# Mutating a two-helix minibinder against Tannerella TatD

Target, the hydrolase TatD from Tannerella: MRYCDIHTHCLPTDPTAPAVISVDTGEPFMPLPDRRYAVGIHPWHADVDRLPELVRRAHHPQVVMIGEAGLDRLAEAPMGMQIELFEEQVRLAEELRKPLVIHCVRAWGELLDVRKRLRPTEPWIVHGFRGKSPLAEQLLRAGLSLSFGRLHNADALKEAWEAHRLFIETDDCPIDIVTVYACIAEELGVSVEALASDVGRRFAEIIP

Starting binder, 67 residues: RRARRREERRERDEIERYLGSIALRMWRKIQRSSGEDRRQMIRQLFRFLQGFFEVMRDFRRELRRRR

Predicted starting complex, target first:
Amino acid sequence: MRYCDIHTHCLPTDPTAPAVISVDTGEPFMPLPDRRYAVGIHPWHADVDRLPELVRRAHHPQVVMIGEAGLDRLAEAPMGMQIELFEEQVRLAEELRKPLVIHCVRAWGELLDVRKRLRPTEPWIVHGFRGKSPLAEQLLRAGLSLSFGRLHNADALKEAWEAHRLFIETDDCPIDIVTVYACIAEELGVSVEALASDVGRRFAEIIP
Amino acid sequence: RRARRREERRERDEIERYLGSIALRMWRKIQRSSGEDRRQMIRQLFRFLQGFFEVMRDFRRELRRRR
């Protein structure tokens, strides 16, 4: 059984593990063979100076997603700067035909406004979703997918599951991916096998 | 060996073209701006262009890391 992990900051010991390792542009990029990566400029580090290096990294064959990218009202950078850099990352993901993994804190209106203006065709996945059901429903209707870790809202999880737009992640969590799957499966009232199969099909559709 | 070099040149050309497209977008925004906003955008373009040149110069180091 394969436990797909759409967003982690930890190196899996098994190089064949179906995981996407997220590396911010401010961190060294030293990809190991047979690993899959996401690269981006997090809104906490929003700076136009980071775009050339991001573009270089994004063309690397092992980079399978753009991100973590997005909007955070609590970040120091002005929202206008964050939006401009997020828009550039959306454009990069579209150009390279790669999914976008999204960070969003208290900026959902701005996020959806960007989506309406740029009309992206590549998948958008909100990582670490902890919002409640009304927000989850809004995002799913707009065509986004939601990724869940150990901490989440149960009703929002059910909505993403029923829409077949659920992903699973470890992020920074010390808890391993198998434990996250077990917790989510129990919450949904489904077998771990059914959960892993559904998530795995979605993962395979967007991650090479 | 020839296929690898062709692919590396294509990758380099794609990066350069894309960075050029970003620079053009920034320039168009400058043309539509005025005052302090324009001065700030011009400073951002220069910082971006410095990074652009550095990335293209250092591209061979990135390819060696893959080997």

The site was mostly helical. The target's Val48, Leu51, Pro52, Val55 and Leu92 offered nonpolar surface, accompanied by acidic Asp47, Asp49, Glu84, Glu88 and Glu95, and by Arg56, His59 and Arg91.

All structures and binding outcomes here were computed, not measured. Mutated residues are always the binder's, and the partners they touch are the target's.

## Candidate 1

Ile15 to Leu and Lys29 to Phe in helix 1 accompanied Arg65 to Ala in helix 2. Ile15 had touched Arg56 and His59, Lys29 had paired with Glu84, and Arg65 had sat near like-charged Arg56.

Relative to the running best, still the starting design, the mutations weakened the predicted association. Leu15 shifted to the target's Val55, Phe29 only grazed Glu84, and Ala65 made no lasting contact. Losing the salt bridge may have outweighed any relief from repulsion.

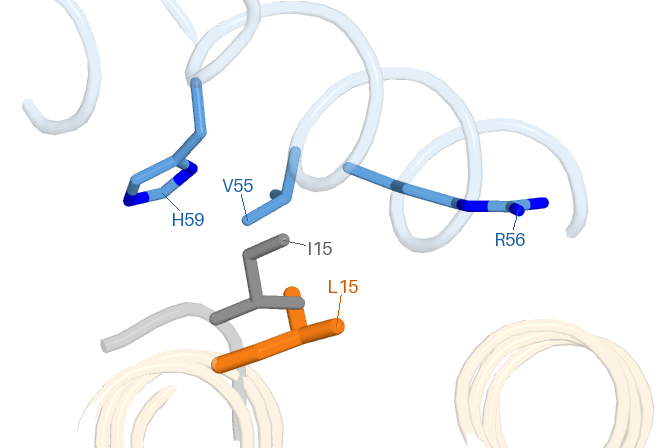
Ile15 to Leu near the target's Val55, Arg56 and His59, with the old side chain gray, the new orange and target residues blue. Dashes in these pictures mark polar contacts in a single prediction; the discussion ignores those that don't recur across predictions.

## Candidate 2

The mutations were Glu11 to Ile, Arg17 to Gln and Arg65 to Val. Glu11 had rested against His59, Arg17 had no stable partner, and Arg65 had neighbored Arg56.

The modelled grip loosened sharply. The binder could not be placed reliably, leaving no contacts to explain why.

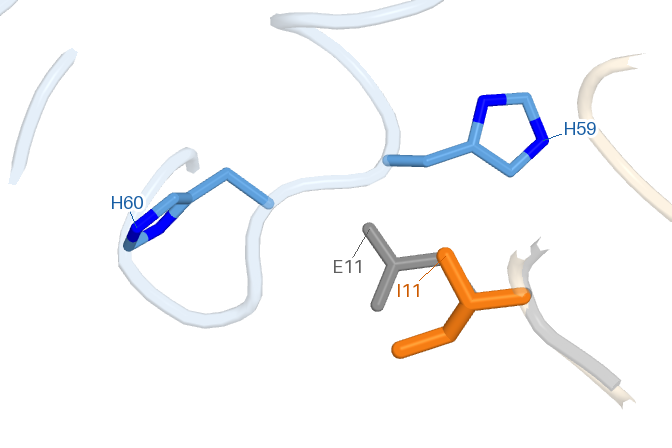
Glu11 to Ile, overlaid on the earlier pose near the target's His59 and His60.

## Candidate 3

Tyr18 to Arg, Leu19 to Met, Arg25 to His and Gln44 to Phe came together. Tyr18 had touched the target's Val55, Leu92 and Glu95, hydrogen-bonding to Leu92's backbone. Leu19 had covered Pro52 and Val55, Arg25 had paired with Glu88, and Gln44 had met Val48.

Predicted affinity appeared far lower. Arg18 bridged to Glu95, Met19 kept leucine's partners, and Phe44 moved to Met81. His25 lost the Glu88 salt bridge, one plausible cost; placing Arg18's charge against nonpolar residues was another.

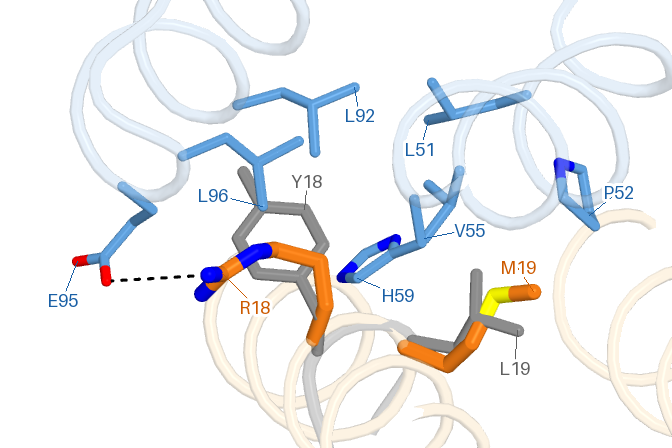
Tyr18 to Arg and Leu19 to Met by the target's Pro52, Val55, Leu92 and Glu95.

## Candidate 4

This candidate combined Glu11 to Tyr, Ile15 to His, Leu19 to Phe and Arg65 to Tyr. The original residues had lain along the target's Pro52, Val55, Arg56 and His59.

The computed association was much weaker than the running best's, with no dependable binding geometry. Rings at positions 15 and 19 may have crowded the target helix.

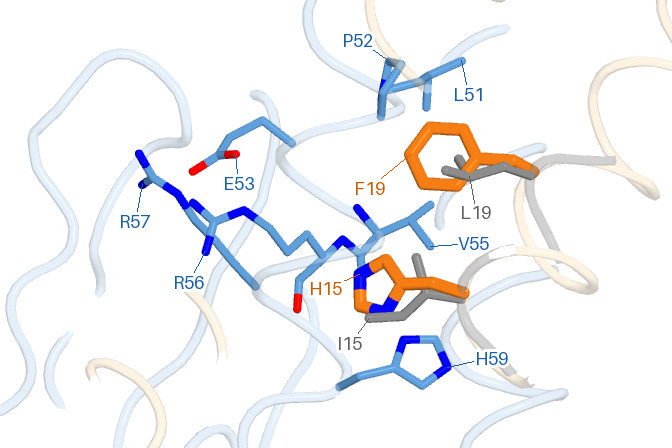
Ile15 to His and Leu19 to Phe, overlaid on the earlier pose near the target's Pro52, Val55 and His59.

## Candidate 5

Arg17 to Asn, Tyr18 to Leu, Leu19 to Ile and Arg47 to Asn were tried. Arg17 had been free, Tyr18 and Leu19 had shared the target's Val55, and Arg47 had bridged to Asp47 and Asp49.

The predicted grip loosened. Leu18 kept Val55 and Glu95 but lost Leu92, while Ile19 retained leucine's partners. Short, neutral Asn47 scarcely reached Asp49, making the lost salt bridges a likely cost.

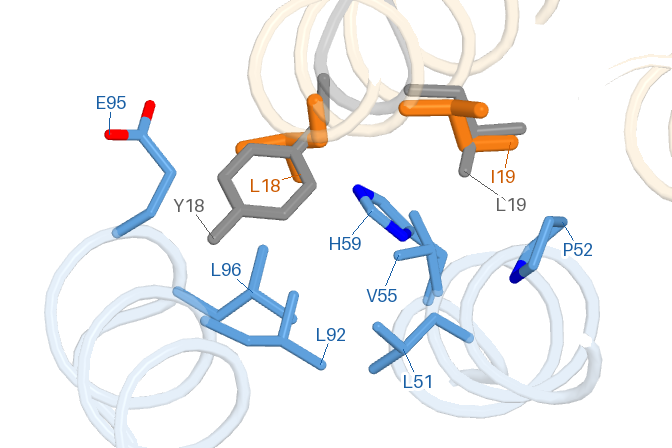
Tyr18 to Leu and Leu19 to Ile by the target's Pro52, Val55, Leu92 and Glu95.

## Candidate 6

Arg1 to Ser and Glu8 to Leu, both outside the interface, joined Ile15 to Val, where isoleucine had touched Arg56 and His59.

Affinity came out higher in the prediction, and this became the running best. Val15 kept both partners and added the target's Val55. A compact, branched side chain may have seated better, although the other mutations could have contributed.

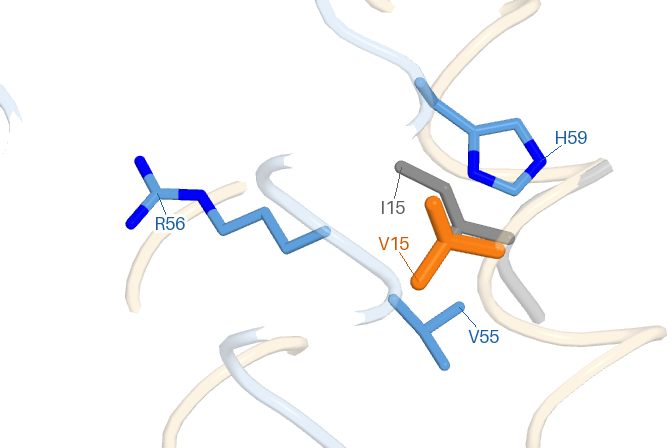
Ile15 to Val against the target's Val55, Arg56 and His59.

## Candidate 7

The mutations were Glu7 to Val, Gln44 to Asp, Arg47 to Glu and Val55 to Ala. Glu7 had brushed Pro61, Gln44 had met Val48, Arg47 had engaged Asp47 and Asp49, and the binder's Val55 had touched Pro52 and Arg56.

Against the running best, these greatly weakened the modelled association. Val7 lost contact, Asp44 hardly reached Val48, and Ala55 kept its partners. Glu47 sat near Asp47, probably turning attraction into repulsion.

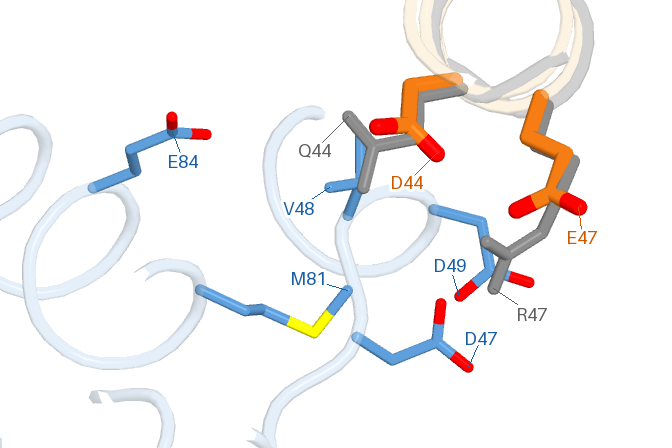
Arg47 to Glu and Gln44 to Asp near the target's Asp47, Val48 and Asp49.

## Candidate 8

Leu19 to Asn, Lys29 to Ser, Phe48 to Met and Phe52 to Met were combined. Leu19 and Phe48 had together covered the target's Val48, Leu51, Pro52 and Val55. Lys29 had only skimmed Glu84, and Phe52 Pro52.

The computed grip slackened greatly, and placement was uncertain. Polar Asn19 and the loss of Phe48's ring plausibly undermined the hydrophobic center.

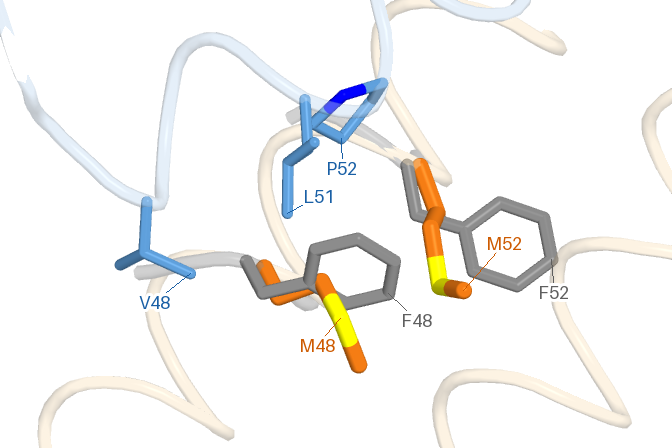
Phe48 to Met and Phe52 to Met, overlaid on the earlier pose by the target's Val48, Leu51 and Pro52.

## Candidate 9

This set comprised Tyr18 to Glu, Ile22 to Leu, Lys29 to Arg and Val55 to Pro. Tyr18 had reached Leu92 and Glu95, Ile22 Glu88, and the binder's Val55 Pro52 and Arg56; Lys29 had grazed Glu84.

Expected affinity was far lower, with no trustworthy pose. Proline could have disrupted helix 2, and Glu18 could have repelled Glu95.

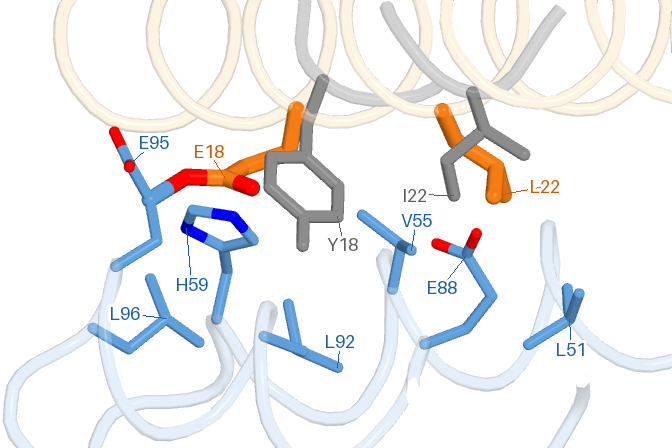
Tyr18 to Glu and Ile22 to Leu near the target's Glu88, Leu92 and Glu95.

## Candidate 10

Helix 2 received Arg43 to Glu, Gln44 to Arg and Phe53 to Ala. Only Gln44 had a steady partner, Val48.

The predicted association was essentially unaltered, and the running best stayed. Arg44 kept Val48, reached Met81 and bridged to Glu84. These additions brought no net gain, perhaps because exposed salt bridges compete with water, or because the other mutations offset them.

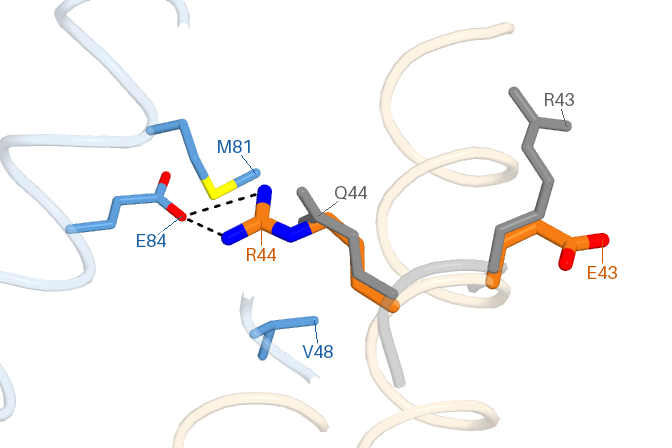
Gln44 to Arg and Arg43 to Glu near the target's Val48, Met81 and Glu84.

## Candidate 11

Val15 to Ala, Lys29 to Ile, Arg47 to Lys and Val55 to Leu came together. Both valines had touched Arg56, Lys29 had brushed Glu84, and Arg47 had paired with Asp47 and Asp49.

The modelled grip loosened markedly, and no convincing arrangement emerged. Alanine may have underfilled position 15, and lysine, though positive, lacks arginine's broad hydrogen-bonding group.

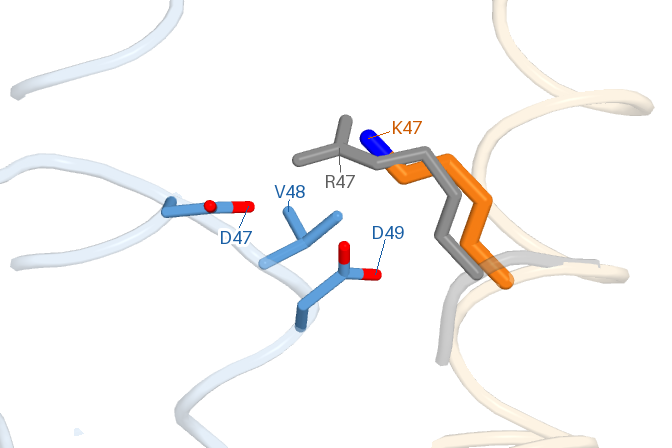
Arg47 to Lys beside the target's Asp47, Val48 and Asp49.

## Candidate 12

The mutations were Glu14 to Leu, Lys29 to Tyr, Phe48 to Trp and Phe52 to Tyr. Phe48 had covered Val48, Leu51 and Pro52; the others had only glancing contacts.

Computed affinity appeared much lower. Trp48 kept the same partners, Leu14 and Tyr52 remained marginal, and Tyr29 lost touch with Glu84. These small differences did not explain the drop.

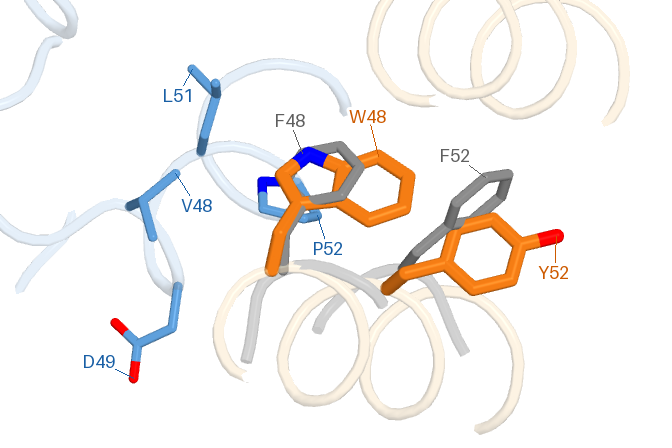
Phe48 to Trp and Phe52 to Tyr by the target's Val48, Leu51 and Pro52.

## Candidate 13

Glu14 to Asp, Ile22 to Asp, Lys29 to Leu and Arg47 to Leu were tried. Glu14 had grazed His59 and Lys29 Glu84, while Ile22 had touched Glu88 and Arg47 had bridged to Asp47 and Asp49.

The predicted association fell far below the running best's, without a reliable pose. Adding an acid near Glu88 while removing positive charges probably suited this acidic surface poorly.

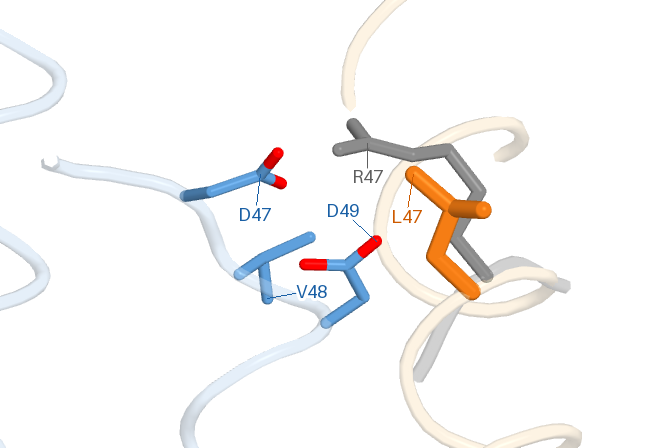
Arg47 to Leu, overlaid on the earlier pose by the target's Asp47, Val48 and Asp49.

## Candidate 14

This candidate combined Arg12 to Ala, Tyr18 to Leu, Gly51 to Ala and Phe59 to Tyr. Arg12 had been free, Tyr18 had touched the target's Val55, Leu92 and Glu95, Gly51 had skimmed Pro52, and Phe59 had met Arg56.

The modelled grip tightened, making this the running best. Ala51 contacted Asp49 and Pro52, its methyl perhaps filling a gap and steadying helix 2. Tyr59 kept Arg56. Leu18 gave up Leu92, so that backbone hydrogen bond seemed dispensable. Since Leu18 also appeared in candidate 5, it was no guarantee of improvement.

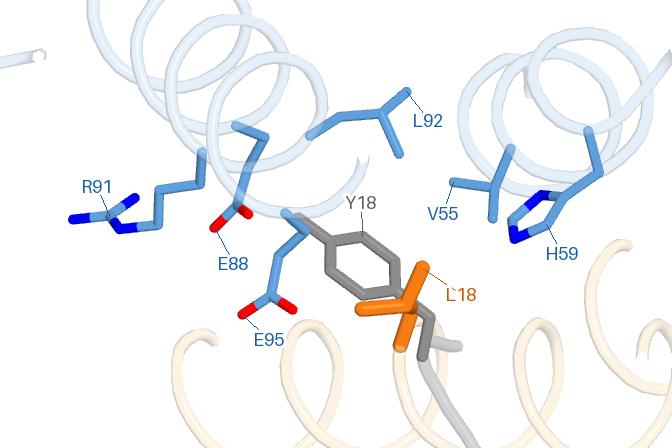
Tyr18 to Leu near the target's Val55, Leu92 and Glu95.

## Candidate 15

Helix 1 received Glu11 to Tyr, Arg17 to Ala and Ile22 to Met. Glu11 had touched His59 and Ile22 Glu88; in the running best, Arg17 had bridged to Glu95.

Predicted affinity came out far lower. Tyr11 kept His59, and Met22 added the target's Leu51 and Val55. Ala17 lost the salt bridge and the binder's Ala51 lost Asp49, which may have outweighed the extra packing.

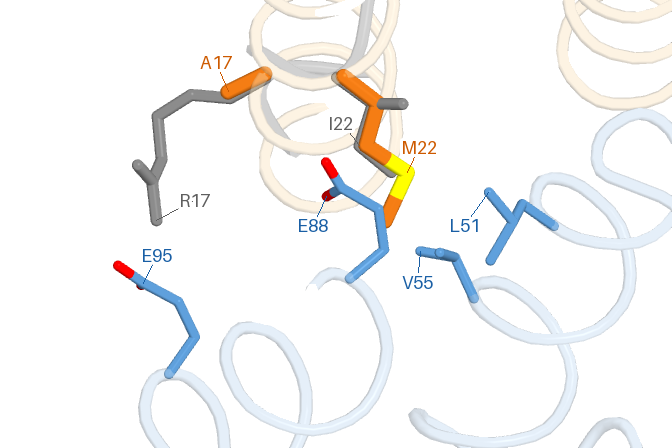
Ile22 to Met and Arg17 to Ala by the target's Leu51, Val55, Glu88 and Glu95.

## Candidate 16

The mutations were Leu19 to Val, Lys29 to Leu and Asp58 to Phe. Leu19 had covered the target's Pro52 and Val55, while Lys29 had paired with Glu84 and Asp58 with Arg56.

Relative to the running best, the computed association weakened severely, and the pose was unresolved. Removing those charge pairs while shortening a central side chain was a plausible cause.

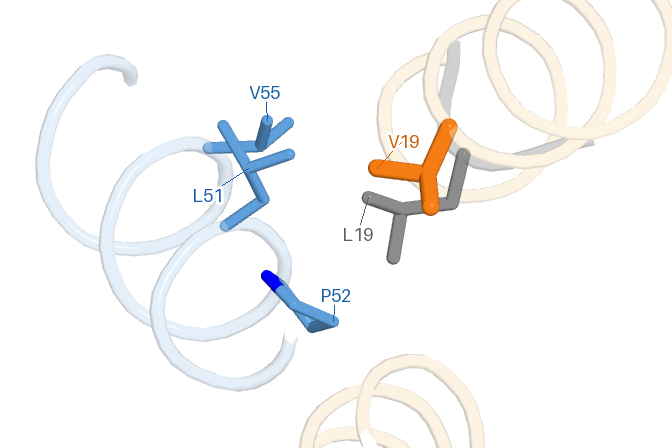
Leu19 to Val, overlaid on the earlier pose near the target's Leu51, Pro52 and Val55.

## Candidate 17

Glu11 to Thr, Ile22 to His, Val55 to Tyr and Asp58 to Trp were combined. Glu11 had touched His59, Ile22 Glu88, and the binder's Val55 Pro52 and Arg56; Asp58 had bridged to Arg56.

The predicted grip loosened greatly. The binder relocated, with His22 on Pro28, Tyr55 on Met30, Pro31 and Leu32, and Trp58 on Leu32 and Pro33. The bulky rings may not have fitted the original site.

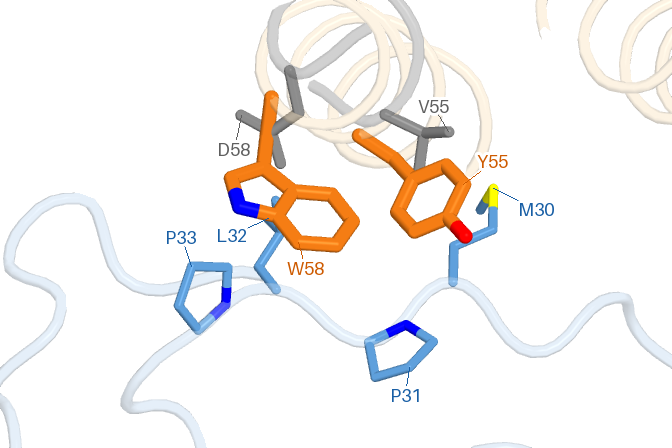
Val55 to Tyr and Asp58 to Trp by the target's Met30 through Pro33, with the old binder overlaid on the new pose.

## Candidate 18

Ile22 to Thr, Arg25 to Trp and Ala51 to Ser came together. Ile22 had touched Glu88, Arg25 had bridged to it beside Arg91, and Ala51 had met Asp49 and Pro52.

Expected affinity was much lower, and placement was doubtful. Tryptophan could not preserve the salt bridge, and the added hydroxyls may have compromised nonpolar packing.

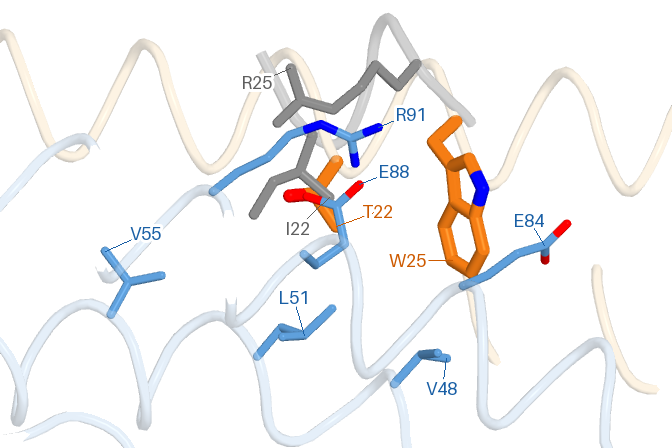
Arg25 to Trp and Ile22 to Thr near the target's Glu84, Glu88 and Arg91.

## The final design and what the target favored

Candidate 14 was best overall, with a confidently modelled interface and far stronger predicted binding than the start. It carried Ser1, Leu8 and Val15 from candidate 6, plus Ala12, Leu18, Ala51 and Tyr59.

Final binder: SRARRRELRREADEVERLLGSIALRMWRKIQRSSGEDRRQMIRQLFRFLQAFFEVMRDYRRELRRRR

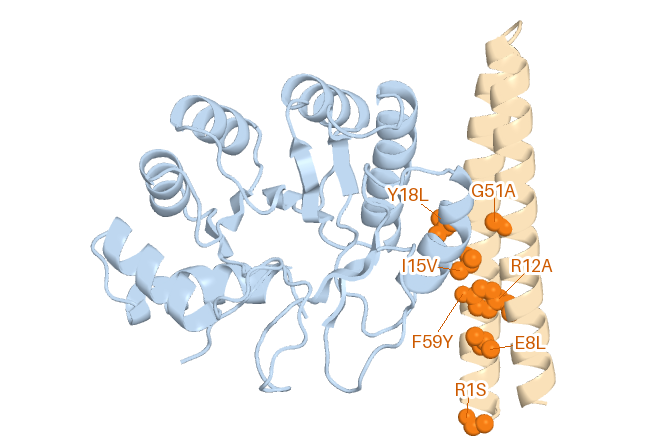
The final complex, target pale blue and binder pale orange, with side chains that differ from the start as orange spheres.

Because mutations always came in groups, individual preferences remained inferences. The predictions favored a closely fitted nonpolar center: the binder's Val15, Leu18 and Leu19 on the target's Val55, and the binder's Met26, Phe48, Ala51 and Val55 along the target's Val48, Leu51 and Pro52. Every candidate that replaced the binder's Leu19, Ile22, Phe48 or Val55 fared worse.

Around that center, they favored complementary charges. The binder's Arg47 paired with the target's Asp47 and Asp49, Arg25 with Glu88, Lys29 with Glu84, Arg17 with Glu95, and Asp58 with Arg56, which also supported the binder's Tyr59 ring. They disfavored removing these pairs, facing acids with acids, putting proline in a helix, and introducing polar groups or larger rings into the center.